This design run worked on a NifU-like protein from Bacteria, a target of the family involved in building iron-sulfur clusters. The structures and the outcomes below are all computed by a prediction model, and no experiment has tested them.

Target sequence: MTNNTPSENSPRPPEDDPLFGRMNDPTAAAVIKGGCGDEMEFYLYIQNDRIVDIRYYTEGCDNTRASAQAVARRAKGLAITDALAISAGDIIRSGECDPAAGRHCAILAVTTFYRAVADYLLMP

Starting binder sequence: SPELFIEMFREIVAYALKHVESKEEGREFVRLMAESFAKKYGDGSIKERFKKVAEAFLKEIDAAQ

Predicted complex (target, then binder):
Amino acid sequence: MTNNTPSENSPRPPEDDPLFGRMNDPTAAAVIKGGCGDEMEFYLYIQNDRIVDIRYYTEGCDNTRASAQAVARRAKGLAITDALAISAGDIIRSGECDPAAGRHCAILAVTTFYRAVADYLLMP
Amino acid sequence: SPELFIEMFREIVAYALKHVESKEEGREFVRLMAESFAKKYGDGSIKERFKKVAEAFLKEIDAAQ
Repeated sequence: MTNNTPSENSPRPPEDDPLFGRMNDPTAAAVIKGGCGDEMEFYLYIQNDRIVDIRYYTEGCDNTRASAQAVARRAKGLAITDALAISAGDIIRSGECDPAAGRHCAILAVTTFYRAVADYLLMP
Repeated sequence: SPELFIEMFREIVAYALKHVESKEEGREFVRLMAESFAKKYGDGSIKERFKKVAEAFLKEIDAAQ
């Protein structure tokens, strides 16, 4: 929830998002290119099985950026076991992306996040 | 070990599918995840094994009520 803009219509917040960008020396990361051509990147910094910091990067459409932001906001601060409950359905129902045009964007974001978590879990 | 990669893929996909909201969401998740694992870990036989596990998930999704 953004307490600073309760009645303001802000159509394009992702570039001002502190979670937008790439991370140097992440604990785990993943990149997936979706069927629409959008690429999604997630970077995780994990300590004691908790996501201490997370970054997303995409040059995709507004729905893709909004979906990635929604995943990152939910995941930051969570233990891995809690973060694996994040779903594309929740992002779509919340209205953070367009339920018709943005469904595949939400799926791409959640899938890329899960792939990054899998990368962490496969580490020696 | 290839067995570890396949088992992680199976476990994480099975867990994620418990939370999908539609068959189309489930199918798209399985396909993207399988492609990503195959790219990261795929030599010939490992890539084919990811495809077979993914196909089994897709059949289960299609058969579900």

The binder is a small protein that lays two helices against the target. The surface it covers is mostly helical and mixed in character. Target residues I107, L108, T111, Y114, A118, L121 and L122 form a largely greasy stretch. Around it sit charged or polar groups: R93, R103, H104, R115 and D119. The loop and helix start near L84, S87 and G89 form one edge, and the strand residue I32 lies close to R115.

In the starting model, the binder's helix 1 reaches L122, Y114, A118 and L84 through L4, F5, M8, I12, Y15 and A16. Helix 2 covers I107, T111, Y114 and R115 through E25, E28, F29, L32, M33, S36, F37, K40 and Y41. Each round below changed the best design so far, called the reference.

### Round 1: E25Y, M33N and K40V

All three changes fell on helix 2. In the reference, E25 lay against target I107, M33 against T111, Y114 and R115, and K40 along R115. Could this helix take a larger ring, a polar amide and a greasy branch at once?

The trio underperformed the reference in silico by a wide margin, so the starting design stayed. The model could not place the changed residues with confidence, so there are no new contacts to read. One plausible factor is that asparagine offers T111 and Y114 less greasy surface than methionine, but the three changes cannot be separated.

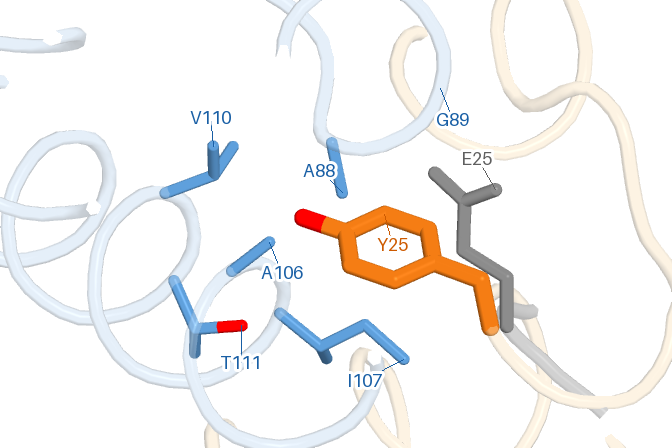
Close-up of E25Y, with the variant laid onto the earlier design's pose, near target residues I107, V110 and T111. The close-ups each come from a single predicted structure, whose polar contacts are dashed; a bond that most other predictions lack is treated as absent in the text.

### Round 2: L4K

L4, near the start of helix 1, rested on target L122. The change put a long, charged lysine there.

L4K was predicted to bind better, and it became the reference. K4 still lay against L122, presumably through the carbon-rich part of its chain. Elsewhere, binder E28 gained a hydrogen bond to target H104. These contacts do not fully explain the gain.

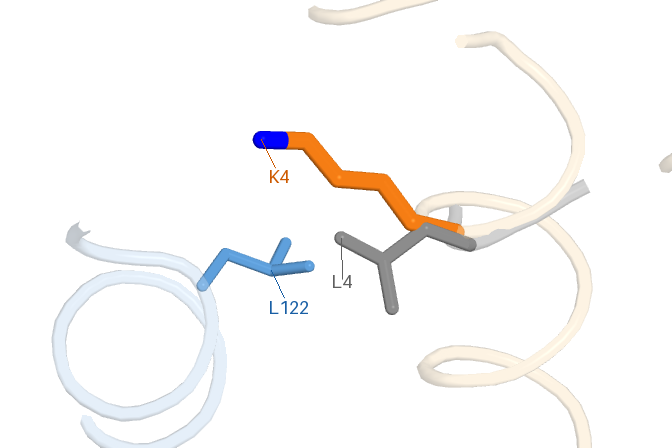
Close-up of L4K beside target residue L122.

### Round 3: I12Y, E28L and M33H

I12, on helix 1, packed on target Y114 and A118. On helix 2, E28 touched H104 and I107 and hydrogen-bonded to H104, while M33 covered T111, Y114 and R115.

The model expected this combination to destabilize the complex severely, and the L4K design remained the reference. It gave no trustworthy position for any of the three new side chains. Leucine cannot make E28's side-chain hydrogen bond to H104, which may have contributed, though the blame cannot be divided.

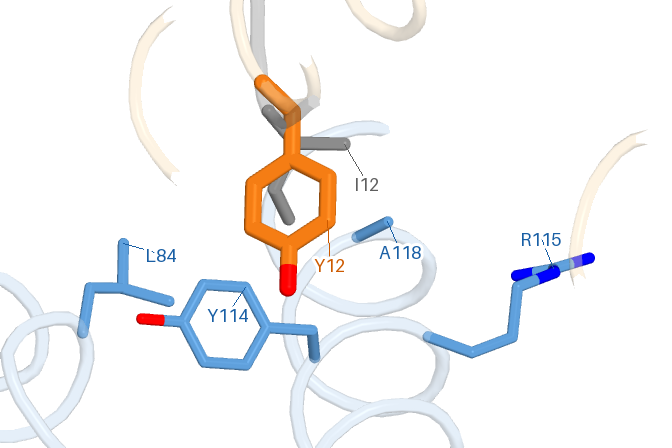
Close-up of I12Y, with the variant laid onto the earlier design's pose, near target residues L84, Y114, R115 and A118.

### Round 4: H19G

H19 sits at the end of helix 1, where it packed on target A85. Glycine removes the whole side chain.

On its own, this change brought a large predicted loss, and the reference stayed put. G19 had only faint contact with target G89, I92 and R103. I12 picked up L84, but L32 lost L108 and Y41 lost R115. The missing imidazole ring may account for part of the loss.

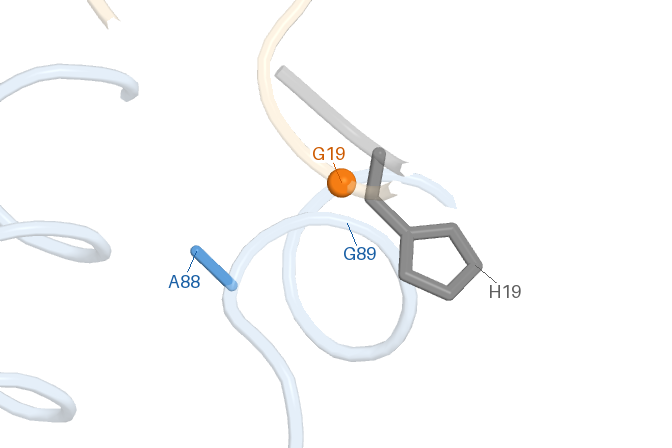
Close-up of H19G, with the old binder laid onto the new pose, near target residues A88 and G89.

### Round 5: M33K

This round tested M33 by itself. The methionine sat in the middle of helix 2, against target T111, Y114 and R115, and lysine would bring a positive charge.

By the model, the lysine version was far less likely to bind, so M33 was kept. The new side chain had no reliable placement. A likely reason is that lysine's charge is poorly suited to a spot beside the positively charged R115.

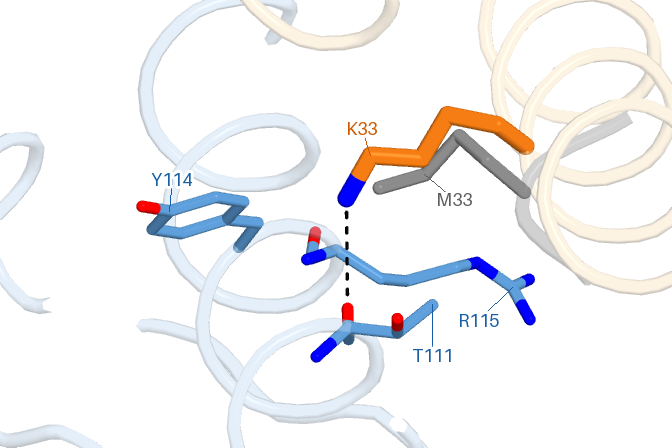
Close-up of M33K near target residues T111, Y114 and R115.

### Round 6: I12V, F29I and L32E

I12 touched target Y114 and A118. On helix 2, F29 packed on T111 and Y114, and L32 on L108 and T111. The changes trimmed two greasy side chains and made the third acidic.

Together they were predicted to weaken binding greatly, leaving the reference as it was. V12 kept Y114 but lost A118. I29 only grazed I107 and T111, and E32 had slight contact with G34, G35 and T111. S36 gained a hydrogen bond from its backbone to R115, while E28 lost H104 and M33 lost R115. Less greasy surface facing this patch is a reasonable explanation for the group.

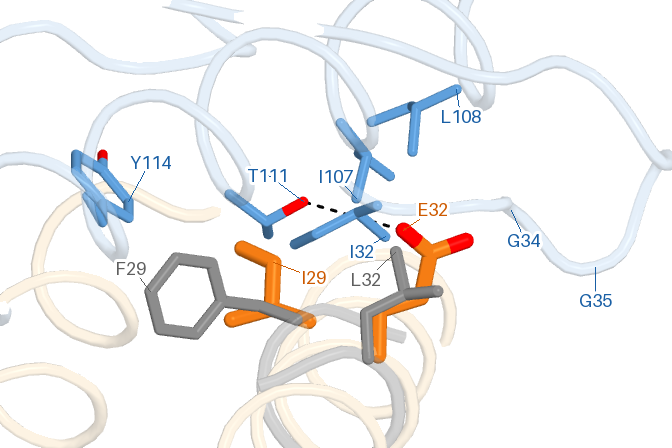
Close-up of L32E and F29I near target residues I107, L108, T111 and Y114.

### Round 7: I12W

I12 was next changed alone, from a medium-sized greasy residue packed on target Y114 and A118 to the largest aromatic one.

Tryptophan underperformed in silico by a large margin, and I12 stayed. Yet W12 touched more of the target: L84, Y114, V117, A118 and L121. Its neighbors paid for this, as Y15 moved from L84 to A85, A16 lost Y114 and M33 lost R115. The bulky ring probably disturbed the fit around it.

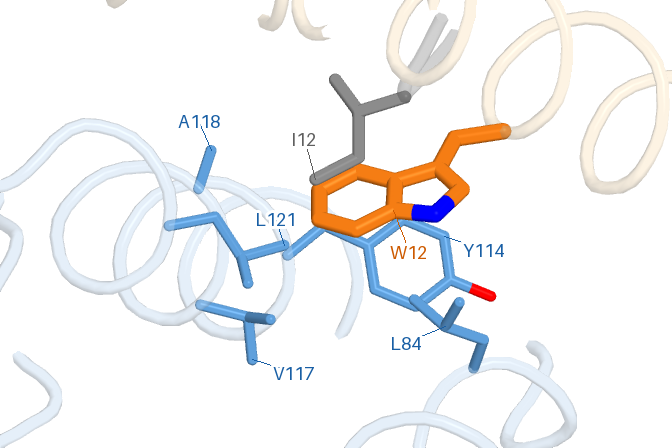
Close-up of I12W near target residues L84, Y114, V117, A118 and L121.

### Round 8: F5N, E28Q and F37G

F5 on helix 1 lay against target L122. On helix 2, E28 contacted H104 and I107, with a hydrogen bond to H104, and F37 packed on R115 and A118.

The result was a steep predicted loss, and none of the three was carried forward. No dependable contacts could be read from the new model. Losing two aromatic rings probably cost greasy contact, although E28Q may also have mattered.

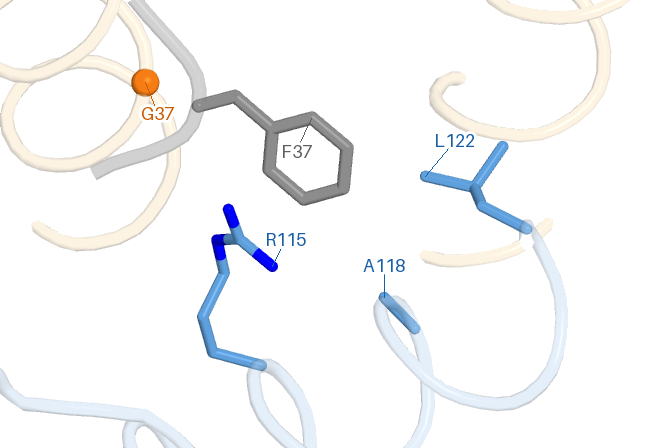
Close-up of F37G, with the variant laid onto the earlier design's pose, near target residues R115, A118 and L122.

### Round 9: F5E, M8A and K40I

F5 packed on target L122, and M8, one turn further along helix 1, on A118, L121 and L122. K40, on helix 2, formed a salt bridge with D119.

This version was expected to bind much worse, and the reference held. E5 still met L122, but A8 kept only L122, and I40 just brushed R115. Y41 lost its contacts with R115 and L122 and its hydrogen bond to D119. Isoleucine has no charge to pair with D119, one likely cost among several.

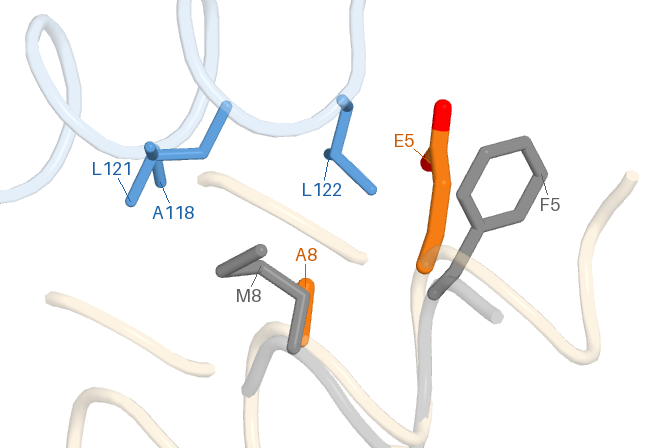
Close-up of M8A and F5E near target residues A118, L121 and L122.

### Round 10: M33W

Position 33 was again changed alone. M33 still covered target T111, Y114 and R115, and tryptophan would add a broad aromatic ring.

The model predicted strong destabilization of the complex, so methionine remained. W33 had no clear resting place. Since the ring is far bulkier than methionine's flexible chain, poor fit is the simplest inference.

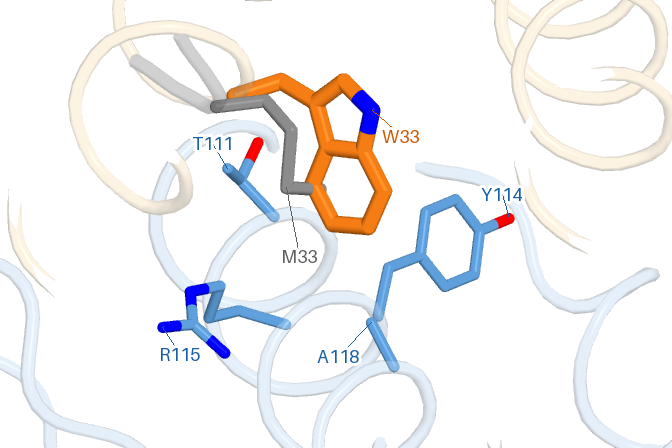
Close-up of M33W near target residues T111, Y114, R115 and A118.

### Round 11: I12Y, E25I and Y41E

I12 packed on target Y114 and A118, and E25 on I107. Y41, late in helix 2, touched R115 and L122 and hydrogen-bonded to D119.

In silico, the set fell far short of the reference, which did not change. The model was unsure where any of the new side chains belonged. Y41E would put a negative charge near the negative D119, a plausible problem, but not one this round isolates.

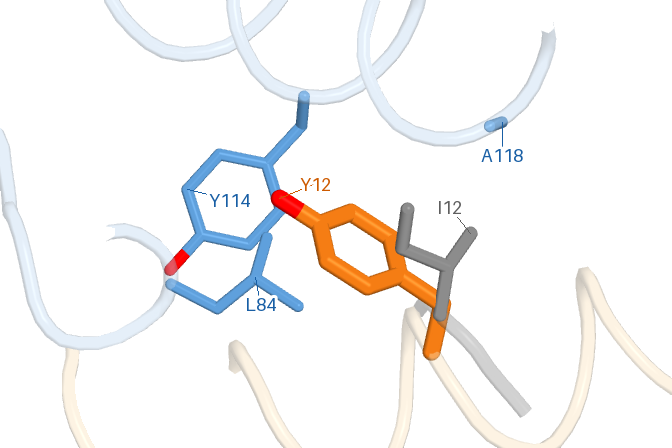
Close-up of I12Y, with the variant laid onto the earlier design's pose, near target residues L84, Y114 and A118.

### Round 12: I12V, Y15E and S36Q

I12 covered target Y114 and A118, and Y15 packed on L84. S36 touched I32 and R115 and hydrogen-bonded to R115.

A large predicted loss followed, and the reference was retained. V12 held only Y114, and E15 shifted to S87. Q36 kept I32 and a backbone hydrogen bond to R115. Nearby, E28 lost its packing on H104, L32 lost L108 and M33 lost R115. Replacing greasy contact at L84 with a charged group may have hurt, along with the smaller valine.

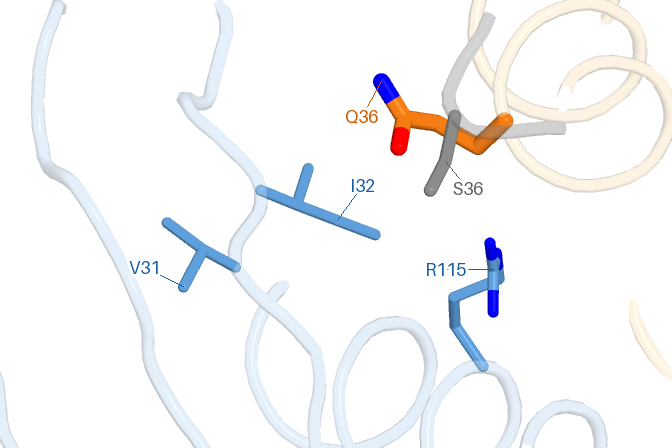
Close-up of S36Q near target residues V31, I32 and R115.

### Round 13: F5H, H19G and E25D

F5 packed on target L122, H19 on A85 and E25 on I107. The set included H19G, already seen alone in Round 4.

This combination outperformed the reference in silico and replaced it. H5 still touched L122, and G19 now formed a backbone-to-backbone hydrogen bond with G89. D25 packed on R103 and I107 and made a salt bridge with R103. F29 gained V110, whereas E28 lost H104 and Y41 lost R115. The opposite charges of D25 and R103 may have helped, but the gain belongs to the group.

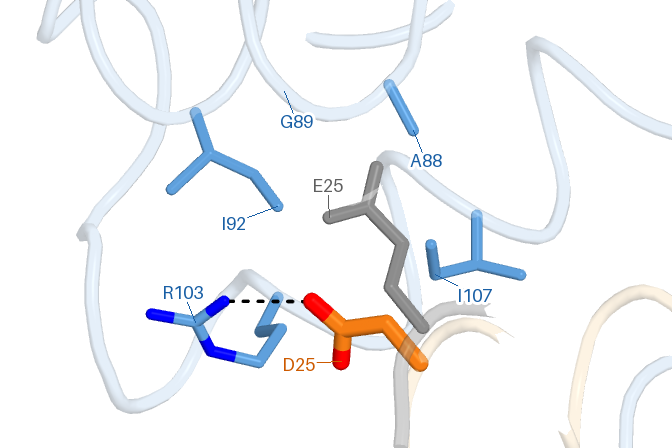
Close-up of E25D near target residues G89, I92, R103 and I107.

### Round 14: D25R

D25 now packed on target R103 and I107 and paired with R103 in a salt bridge. Arginine would reverse its charge.

The model rated the arginine version far less likely to bind, and D25 stayed in the reference. R25 could not be placed with confidence. Repulsion between two positive groups, R25 and R103, is a likely reason.

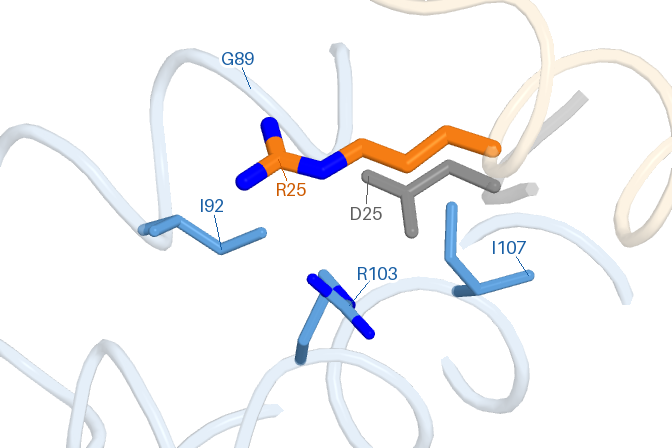
Close-up of D25R near target residues G89, I92, R103 and I107.

### Round 15: A16G

A16, within helix 1, packed on target Y114. The change to glycine removed its one small methyl group.

A16G was predicted to stabilize the complex, and it joined the reference. G16 made only light contact with Y114. S36 gained a backbone hydrogen bond to R115, K40 now sat near the like-charged R115, and F29 lost V110. Extra room beside Y114 may have helped, but the contacts do not settle it.

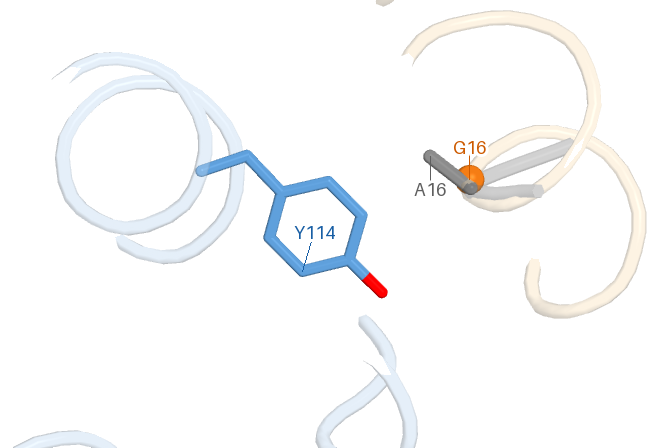
Close-up of A16G beside target residue Y114.

### Round 16: E11V, Y15A and K40R

E11 had no lasting contact with the target. Y15 packed on L84, and K40 lay along R115 while forming a salt bridge with D119.

The model saw essentially no difference, so the reference was kept. V11 also lacked steady contact, A15 still met L84, and R40 repeated K40's contacts, including the salt bridge. Arginine and lysine share a positive charge, which fits the level result.

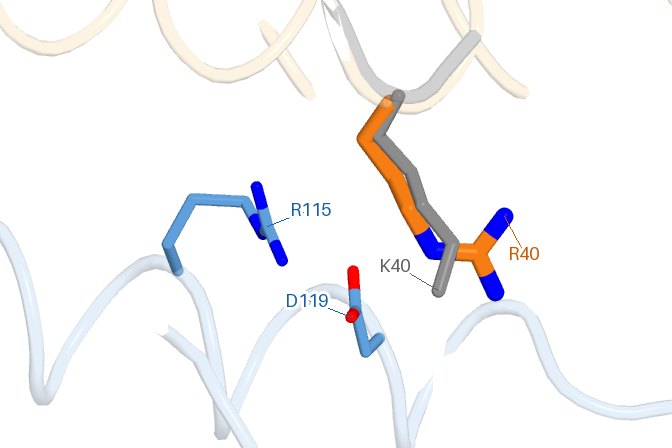
Close-up of K40R near target residues R115 and D119.

### Round 17: K40R

Here K40R was tried alone, against the same target neighbors: R115 alongside and D119 as the salt-bridge partner.

Predicted binding was again about level, and lysine stayed. R40 kept the packing on R115, the nearby like charge and the salt bridge with D119. Either positive side chain seems able to fill this role.

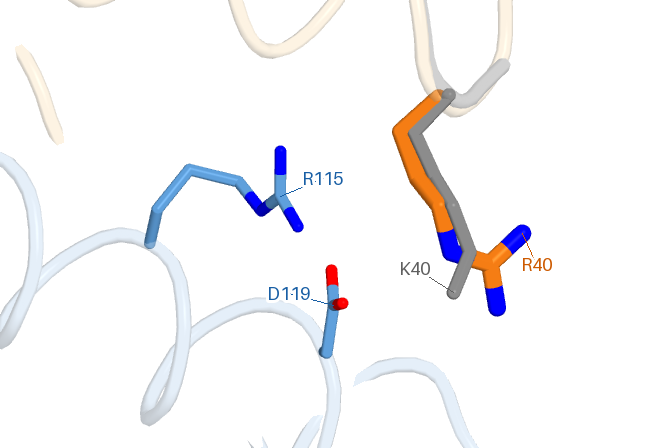
Close-up of K40R near target residues R115 and D119.

### What this target wants from a binder

The best design overall was the one reached in Round 15, carrying L4K, F5H, A16G, H19G and E25D. The model ranked it far above the start.

Final binder sequence: SPEKHIEMFREIVAYGLKGVESKEDGREFVRLMAESFAKKYGDGSIKERFKKVAEAFLKEIDAAQ

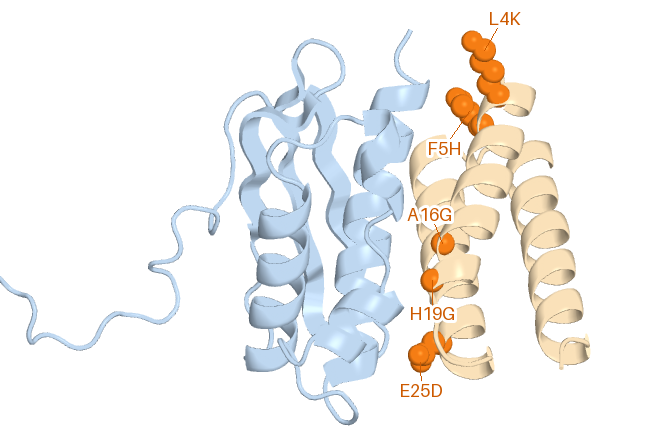
The whole final complex, with the target in pale blue, the binder in pale orange and the side chains that differ from the start as orange spheres.

The predictions favor a greasy center of well-fitted size. M33, over T111 and R115, is the clearest case: lysine and tryptophan each failed there alone, and asparagine and histidine appeared only in losing groups. I12, facing L84, Y114 and A118, also looks best left alone. Tryptophan lost by itself, while valine and tyrosine lost in company. F29, L32 and F37 probably belong to this greasy core too, though they were changed only within groups.

Charge should match the target locally. Position 25, near R103, favors an acidic residue, and arginine there should be avoided. Position 40, near D119, accepts lysine or arginine, while greasy replacements appeared only in losing groups. Keeping E28 near H104, S36 near R115 and Y41 near D119 is sensible, but less firmly supported.

The edges are more forgiving. Lysine at position 4 and glycine at position 16 each helped alone. Histidine at position 5 came in with a winning group, so its own share is unknown. Glycine at position 19 depends on context: it lost alone, then formed part of a winning set. A change that fails in one background may therefore deserve another try in a different one.